# Editing a nanobody against LuxU

The target was the phosphorelay protein LuxU from Vibrio: MAESYLELTKLEQLKVQVGEAMFPTLLGLFKQELNEYREQLVGGDAEQIGRICHAIKGSAPSFGAKPLTQLATEMDLLFKSGRKEELQQQVPQLLEMLSNTEQGVNKLL

The starting nanobody, numbered sequentially along its chain, was: EVQLVESGGGLVQAGESLRLSCAASGSISDAIFAGWYRQPPGKQREGVAAIFLGHMLYYAESVKGRFAISKANAKNTVYLQMNSLRPEDTAVYYCKVGLNLRGYWGQGTQVTVSS

Predicted starting complex, target first:
Amino acid sequence: MAESYLELTKLEQLKVQVGEAMFPTLLGLFKQELNEYREQLVGGDAEQIGRICHAIKGSAPSFGAKPLTQLATEMDLLFKSGRKEELQQQVPQLLEMLSNTEQGVNKLL
Amino acid sequence: EVQLVESGGGLVQAGESLRLSCAASGSISDAIFAGWYRQPPGKQREGVAAIFLGHMLYYAESVKGRFAISKANAKNTVYLQMNSLRPEDTAVYYCKVGLNLRGYWGQGTQVTVSS
Repeated sequence: MAESYLELTKLEQLKVQVGEAMFPTLLGLFKQELNEYREQLVGGDAEQIGRICHAIKGSAPSFGAKPLTQLATEMDLLFKSGRKEELQQQVPQLLEMLSNTEQGVNKLL
Repeated sequence: EVQLVESGGGLVQAGESLRLSCAASGSISDAIFAGWYRQPPGKQREGVAAIFLGHMLYYAESVKGRFAISKANAKNTVYLQMNSLRPEDTAVYYCKVGLNLRGYWGQGTQVTVSS
């Protein structure tokens, strides 16, 4: 069984709201955002990690990126609770999830 | 149901500015997409500028640095500030808003830029 990092139903709903002409461009912007987050997480402190997790929660659900959204939500809770060591321990998993989500976007472009 | 009405178009000289407004009949605070398209004479409609999810900004290469999109939720209005206008910007400009799993279009406003 193949796991999906992007829900196609959510992507179809997004396409309707955005329009076919601009949809590939917005997928490209999402991909660029994911890549920038990976770069920023390298050597980032807890404040930077928290900002990134909050930003992911704001954009990823609309693209149907459910696994990424779930991990970012859990990590945002760790940040807001002041659990900085636990937050840092999750960064490798977040980096992997960002990469897998970006690869999922690439298959659609 | 949301209705969109564009205004602010007109005839201007090259180098001048215009501000387009797109007034919505209801709240657009939860809109996932707000954008401007244009259709030049005899050409297909093309994307000009957009705000996605309140923060992802898109501008067509031909308008970068000259146009700015914004959304005023308190006024239920999307704006397009168009500076340093060129004859090539002549088109009917359309507003689009993505909300409630639907896409809504305005009827368009004509912008004509003369030399």

Every structure and binding outcome here was computed from a modelled interface, not measured.

## Val32, Gln96 and Tyr99

Predicted affinity with valine in place of Ile32, glutamine in place of Lys96 and tyrosine in place of Leu99 turned out far lower than for the reference (the best design so far, here the starting nanobody). No reliable pose emerged. Ile32 in CDR1 had rested against target Gln17, while in CDR3 Lys96 had lain against target Val18 and Leu99 had grazed Gln17.

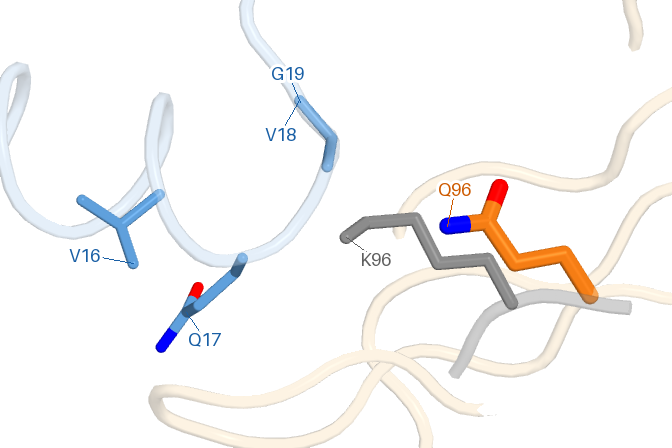
Glutamine in place of Lys96 is shown near target Val16 to Gly19, with the old side chain gray, the new one orange and target residues blue. The close-ups each come from a single predicted structure, whose polar contacts are dashed; the text counts only contacts that most of the models share.

## Arg58, Leu98 and Ile101

Arginine in place of Tyr58, leucine in place of Gly98 and isoleucine in place of Leu101 appeared to impair predicted binding severely, leaving no dependable pose. Tyr58 in CDR2 had covered target Met22 and Thr25. In CDR3, Gly98 had skimmed target Gln17, and Leu101 had met target Gln13 while hydrogen-bonding to Gln17 through its backbone.

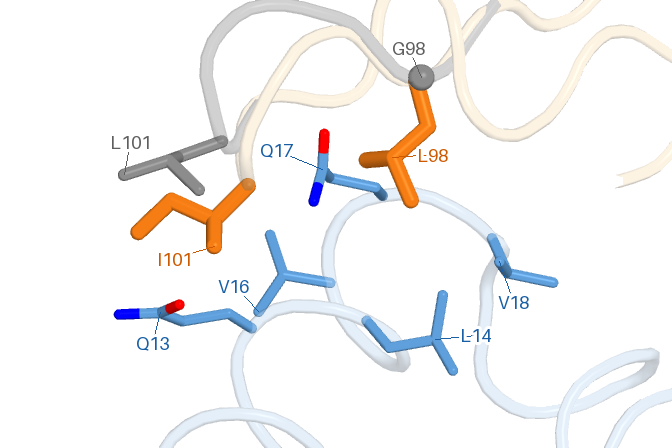
Ile101 and Leu98, laid onto the earlier pose, are shown near target Gln13, Val16 and Gln17.

## Thr97 and Arg98

For threonine in place of Val97 and arginine in place of Gly98, the computed call was much weaker binding, with no convincing pose. Both original residues had only brushed target Gln17, but arginine may need room that glycine did not.

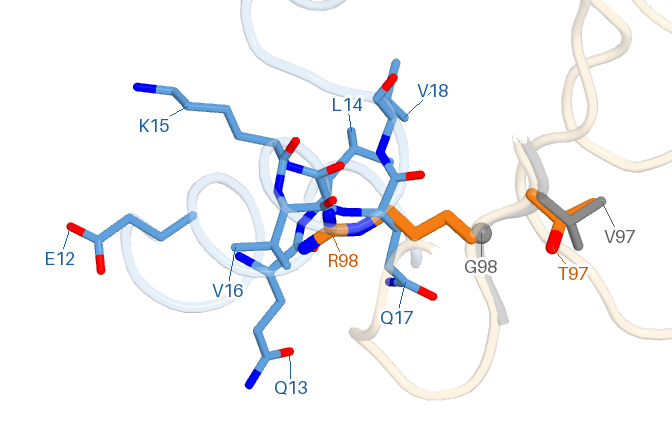
Arg98 and Thr97, laid onto the earlier pose, are shown near target Glu12 to Val18.

## Phe53, Ile57 and Arg98

Modelled binding with phenylalanine in place of Leu53, isoleucine in place of Leu57 and arginine in place of Gly98 was far weaker, and the pose was uncertain. In CDR2, Leu53 had nestled against target Ser59, Ser62 and Phe63, and Leu57 had grazed target Leu29. The recurring Arg98 made the CDR2 edits hard to judge.

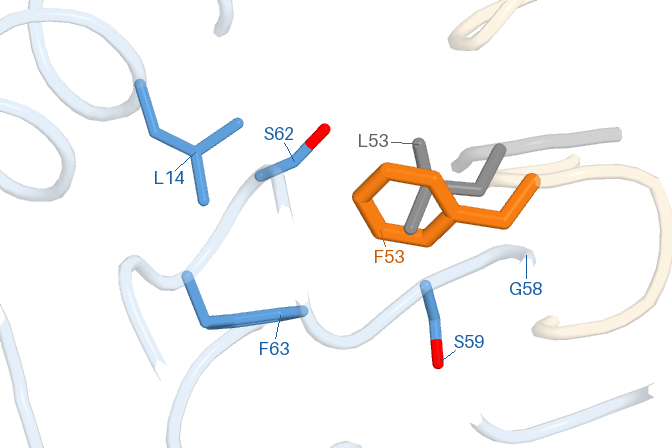
Phe53 is shown near target Ser59, Ser62 and Phe63.

## Trp58

Tryptophan in place of Tyr58 was worth a look, because it improved predicted binding and became the reference. Like tyrosine, it lay on target Met22 and Thr25, and its broader ring probably covered them more fully.

Nearby, binder Phe52 reached target Thr25, and binder Lys96 traded its packing on target Val18 for a hydrogen bond to that residue's backbone. Binder Tyr37 lost its own bond to that backbone, and binder Ala50 left target Met22.

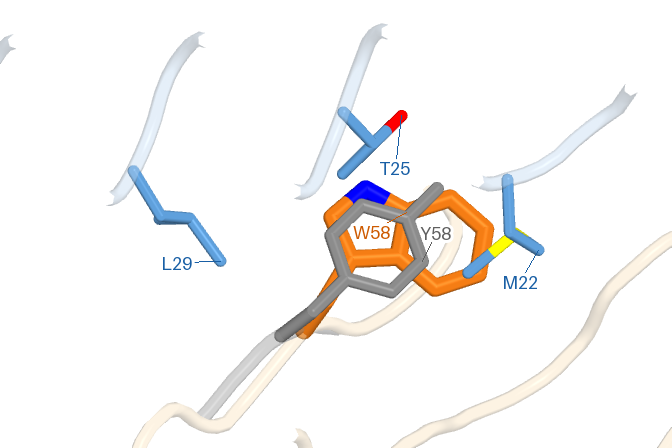
Trp58 is shown with target Met22, Thr25 and Leu29.

## Ser52 and Arg103

Serine in place of Phe52 and arginine in place of Gly103 made for a far worse predicted binder, without a trustworthy pose. Phe52 in CDR2 had spanned target Val18, Met22, Thr25, Leu26 and Leu29, a largely hydrophobic surface that small, polar serine would be unlikely to cover. Gly103 in CDR3 had only skirted target Val16 and Gln17.

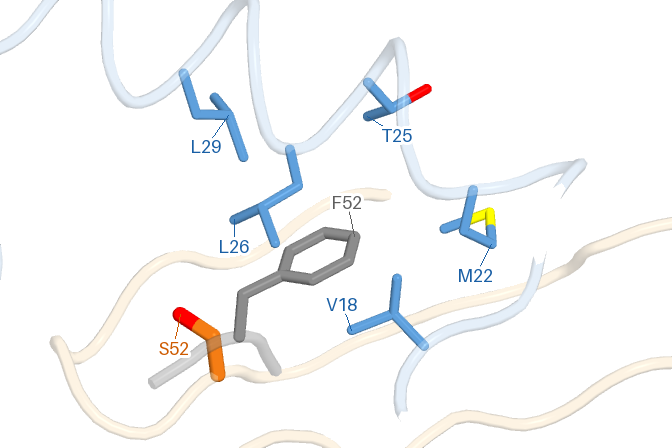
Ser52, laid onto the earlier pose, is shown near target Val18, Met22, Leu26 and Leu29.

## Arg98 and Tyr102

Computed affinity with arginine in place of Gly98 and tyrosine in place of Arg102 came out far lower, and no firm pose was found. Arg102 in CDR3 had lightly touched target Val16 and Gln17. Arg98 had now accompanied a lost pose with different partners, which made it a suspect.

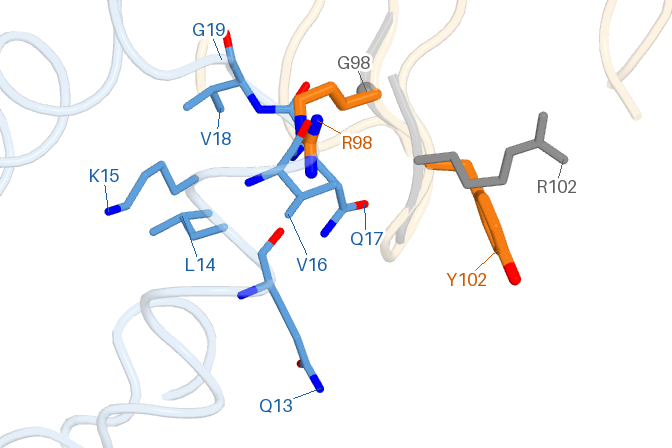
Arg98 and Tyr102, laid onto the earlier pose, are shown near target Gln13 to Gly19.

## Leu52 and Asp98

Leucine in place of Phe52 and aspartate in place of Gly98 appeared to harm modelled binding greatly, leaving the pose unresolved. Leucine stayed hydrophobic but offered target Val18, Met22 and Leu26 no broad ring, while aspartate added a charge where glycine had skimmed target Gln17. Either could have been responsible.

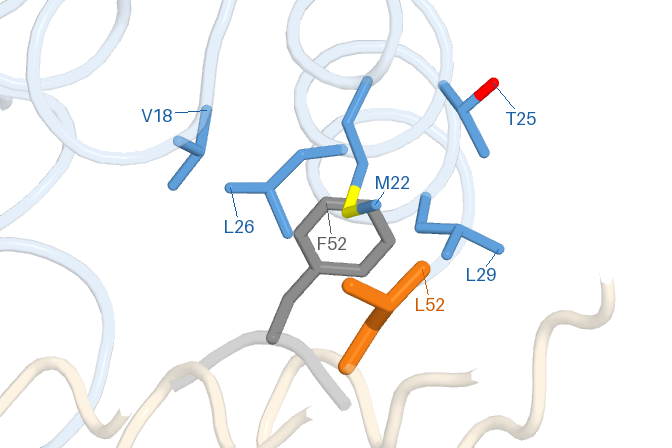
Leu52 is shown near target Val18, Met22, Leu26 and Leu29.

## Thr53, Glu56 and Ile57

With threonine in place of Leu53, glutamate in place of Met56 and isoleucine in place of Leu57, the prediction was much weakened binding and no credible pose. Met56 in CDR2 had fitted against target Leu29, Phe30, Glu33 and Phe63. Glutamate would put a negative charge among hydrophobic groups and beside another acid, and threonine would offer Phe63 less nonpolar surface.

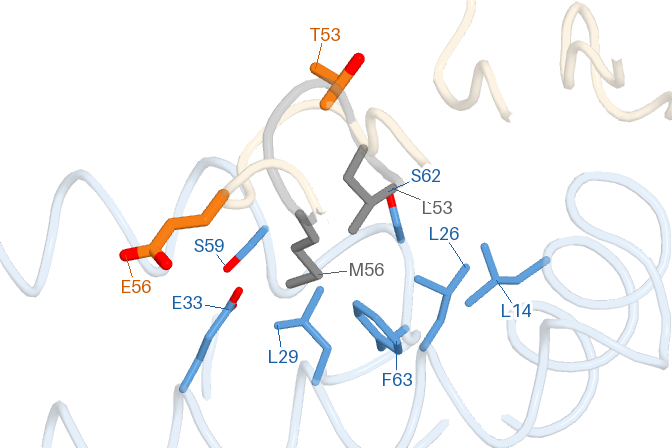
Glu56 and Thr53 are shown near target Leu29, Glu33, Ser62 and Phe63.

## Ala98 and Ile99

Predicted binding with alanine in place of Gly98 and isoleucine in place of Leu99 was weaker. Ala98 pressed on target Gln17, but Ile99 kept no steady contact. Binder Leu101 also left target Gln13 and binder Phe52 left target Thr25, suggesting that small CDR3 changes could unsettle other contacts.

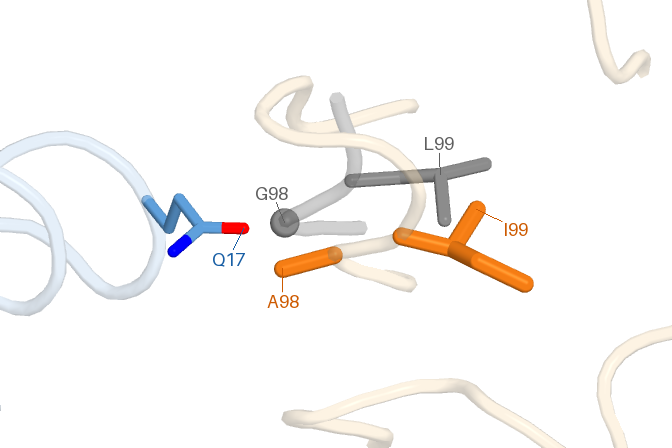
Ala98 and Ile99 are shown with target Gln17.

## Tyr33, Trp101 and Met102

Tyrosine in place of Phe33, tryptophan in place of Leu101 and methionine in place of Arg102 deserved a look, because together they sharply impaired predicted binding. Tyr33 in CDR1 kept target Val18 but lost Met22. Trp101 preserved leucine's contacts, and Met102 still brushed target Gln17. These modest differences did not explain so large a drop.

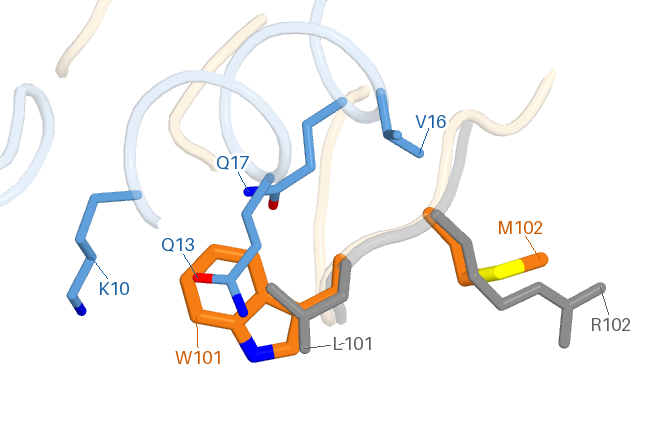
Trp101 and Met102 are shown near target Gln13, Val16 and Gln17.

## Lys32 and Pro103

Lysine in place of Ile32 and proline in place of Gly103 made for a better predicted binder, and both were carried forward. Lys32 kept the packing that isoleucine had in the reference, on target Leu14 and Gln17, and added a hydrogen bond to target Ser62. Lysine's long nonpolar stem and charged tip plausibly suited this mixed surface. Pro103 still only skirted target Val16 and Gln17, though it may have stiffened the loop. Neither edit was tested alone.

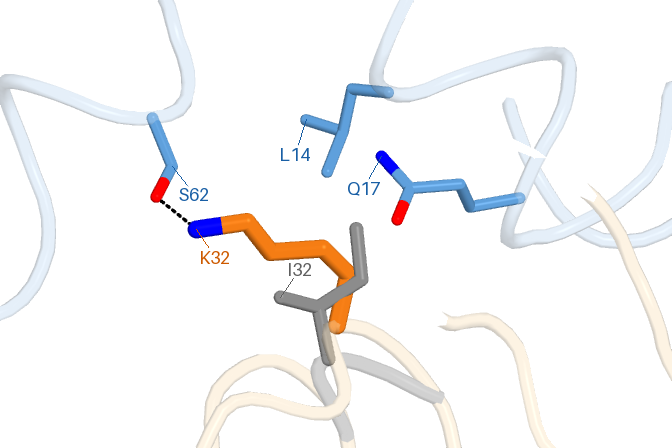
Lys32 is shown with target Leu14, Gln17 and Ser62.

## Leu34

Modelled affinity with leucine in place of Ala34 turned out about the same, so the reference stood. Neither side chain at this CDR1 position made steady contact with the target.

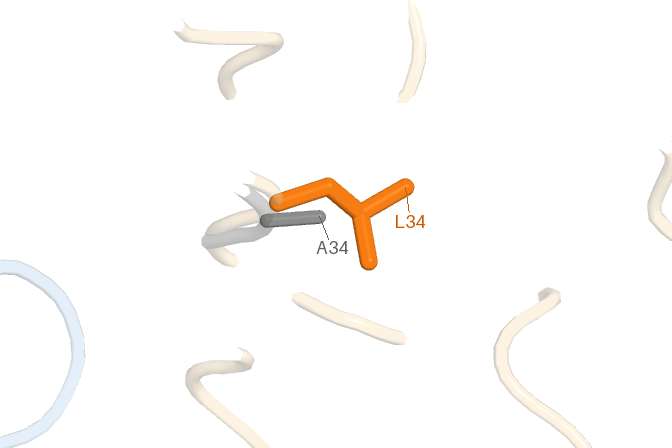
Leucine in place of Ala34 is shown, with no target residue close enough to draw.

## Met33, Leu34 and Ile53

Methionine in place of Phe33, leucine in place of Ala34 and isoleucine in place of Leu53 appeared to improve predicted binding, and this variant became the reference. Met33 held target Val18 but not Met22, Ile53 held target Ser62 and Phe63 but not Ser59, and binder Phe52 lost target Thr25.

The contacts alone did not explain the gain. Leu34 had made little difference by itself and still had no steady contact, so a better fit at 33 or 53 seemed likelier.

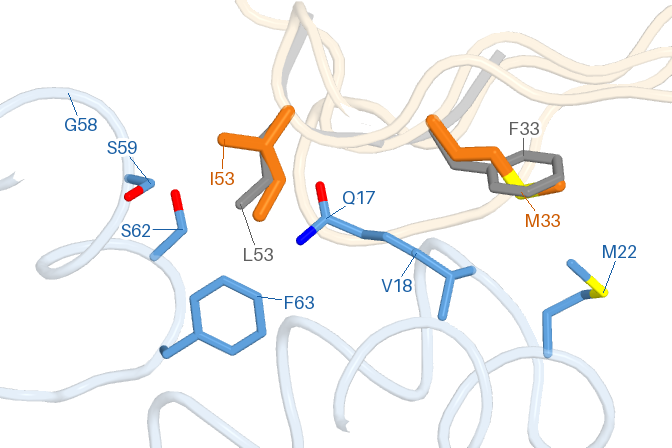
Ile53 and Met33 are shown near target Val18, Met22, Ser62 and Phe63.

## Thr99

For threonine in place of Leu99, the computed verdict was far weaker binding. Leucine had merely grazed target Gln17, and threonine made no steady contact. Yet binder Leu101 lost both its packing on target Gln13 and its backbone bond to Gln17, suggesting that Leu99 helped hold CDR3 in position.

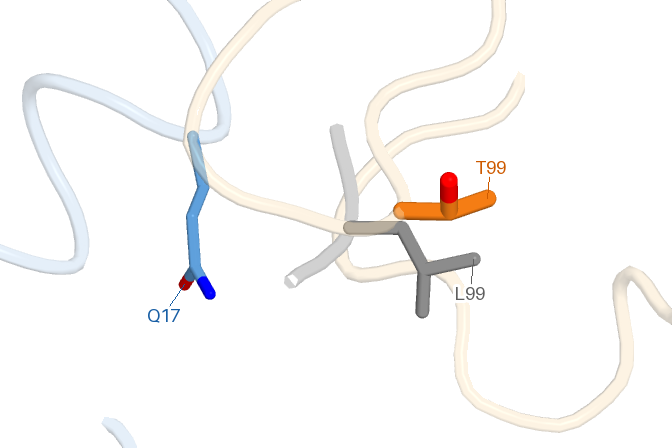
Thr99 is shown with target Gln17.

## Tyr99 and Asn101

Predicted binding with tyrosine in place of Leu99 and asparagine in place of Leu101 was weaker. Tyr99 still grazed target Gln17, but Asn101 only brushed target Val16, losing the Gln13 packing and the backbone bond to Gln17. Because that bond needed no particular side chain, the loop had probably shifted.

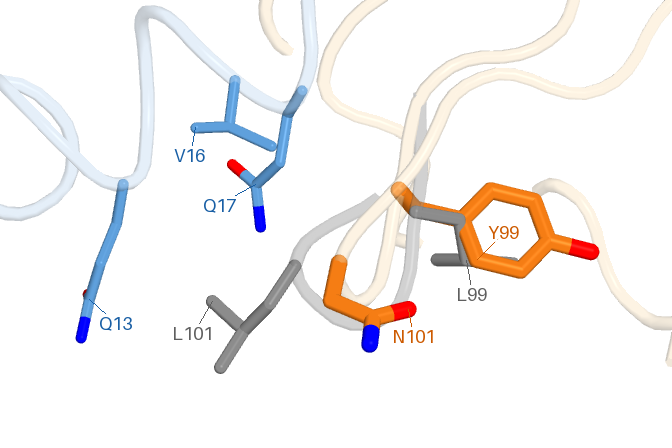
Asn101 and Tyr99 are shown near target Gln13, Val16 and Gln17.

## Leu53, Tyr56 and Ser98

Leucine in place of Ile53, tyrosine in place of Met56 and serine in place of Gly98 merited a look, because together they greatly impaired modelled binding. Each gained contacts: Leu53 with target Leu14 and Leu26, Tyr56 with Leu26 and through a hydrogen bond to target Glu33, and Ser98 through a bond to the backbone of target Gln17.

Elsewhere, binder Lys32 left target Leu14, binder Lys96 lost its bond to target Val18, and binder Leu101 exchanged packing on target Gln13 for Gln17. The new contacts may have displaced more valuable ones.

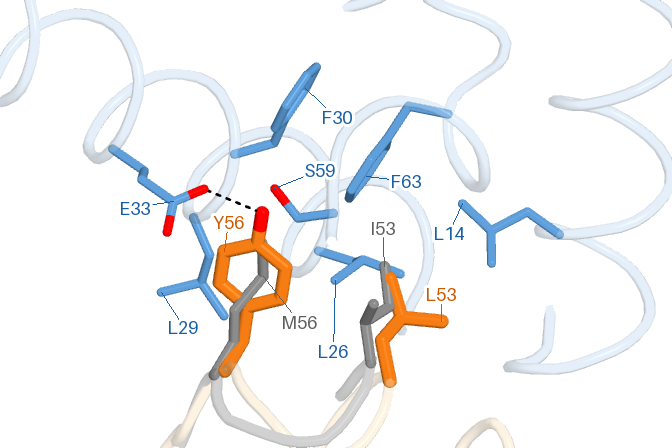
Tyr56 and Leu53 are shown near target Leu26, Leu29, Glu33 and Phe63.

## What LuxU wants from a binder

The best design carried Lys32, Met33, Leu34, Ile53, Trp58 and Pro103. It had a confidently modelled interface and was predicted to bind far better than the starting nanobody: EVQLVESGGGLVQAGESLRLSCAASGSISDAKMLGWYRQPPGKQREGVAAIFIGHMLWYAESVKGRFAISKANAKNTVYLQMNSLRPEDTAVYYCKVGLNLRPYWGQGTQVTVSS

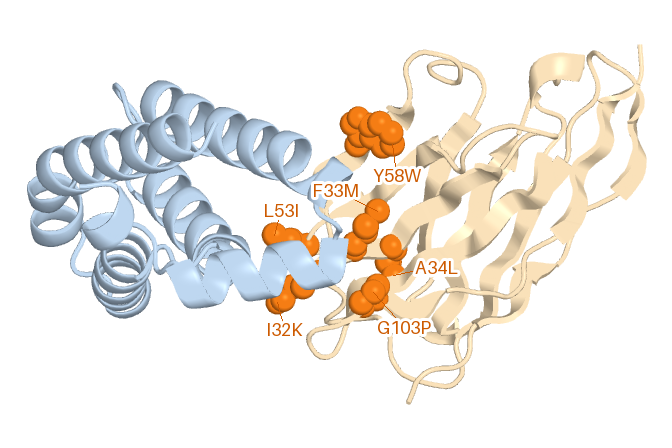
The final complex is shown with the target pale blue, the binder pale orange and the changed side chains as orange spheres.

The predictions favored a hydrophobic CDR2 against the target's helices: aromatic Phe52 across Val18, Met22, Leu26 and Leu29, branched Ile53 at Ser62 and Phe63, and flexible Met56 at Leu29, Phe30 and Phe63. Broad Trp58, on target Met22 and Thr25, was the only gain isolated to one edit. Binder Met33 added nonpolar contact with target Val18.

Polar contacts completed the favored interface. Binder Lys32 bonded to target Ser62, binder His55 to target Glu33, and binder Lys96 to the backbone of target Val18. The backbones of binder Asn100 and Leu101 held target Gln17, while Leu101 also rested on target Gln13.

The predictions argued against shrinking binder Phe52, charging position 56 or disturbing CDR3 at Gly98, Leu99 and Leu101. Every variant altering those residues fared worse, although only Leu99 was changed alone. Its case suggested that a residue hardly touching the target can still support the ones that do.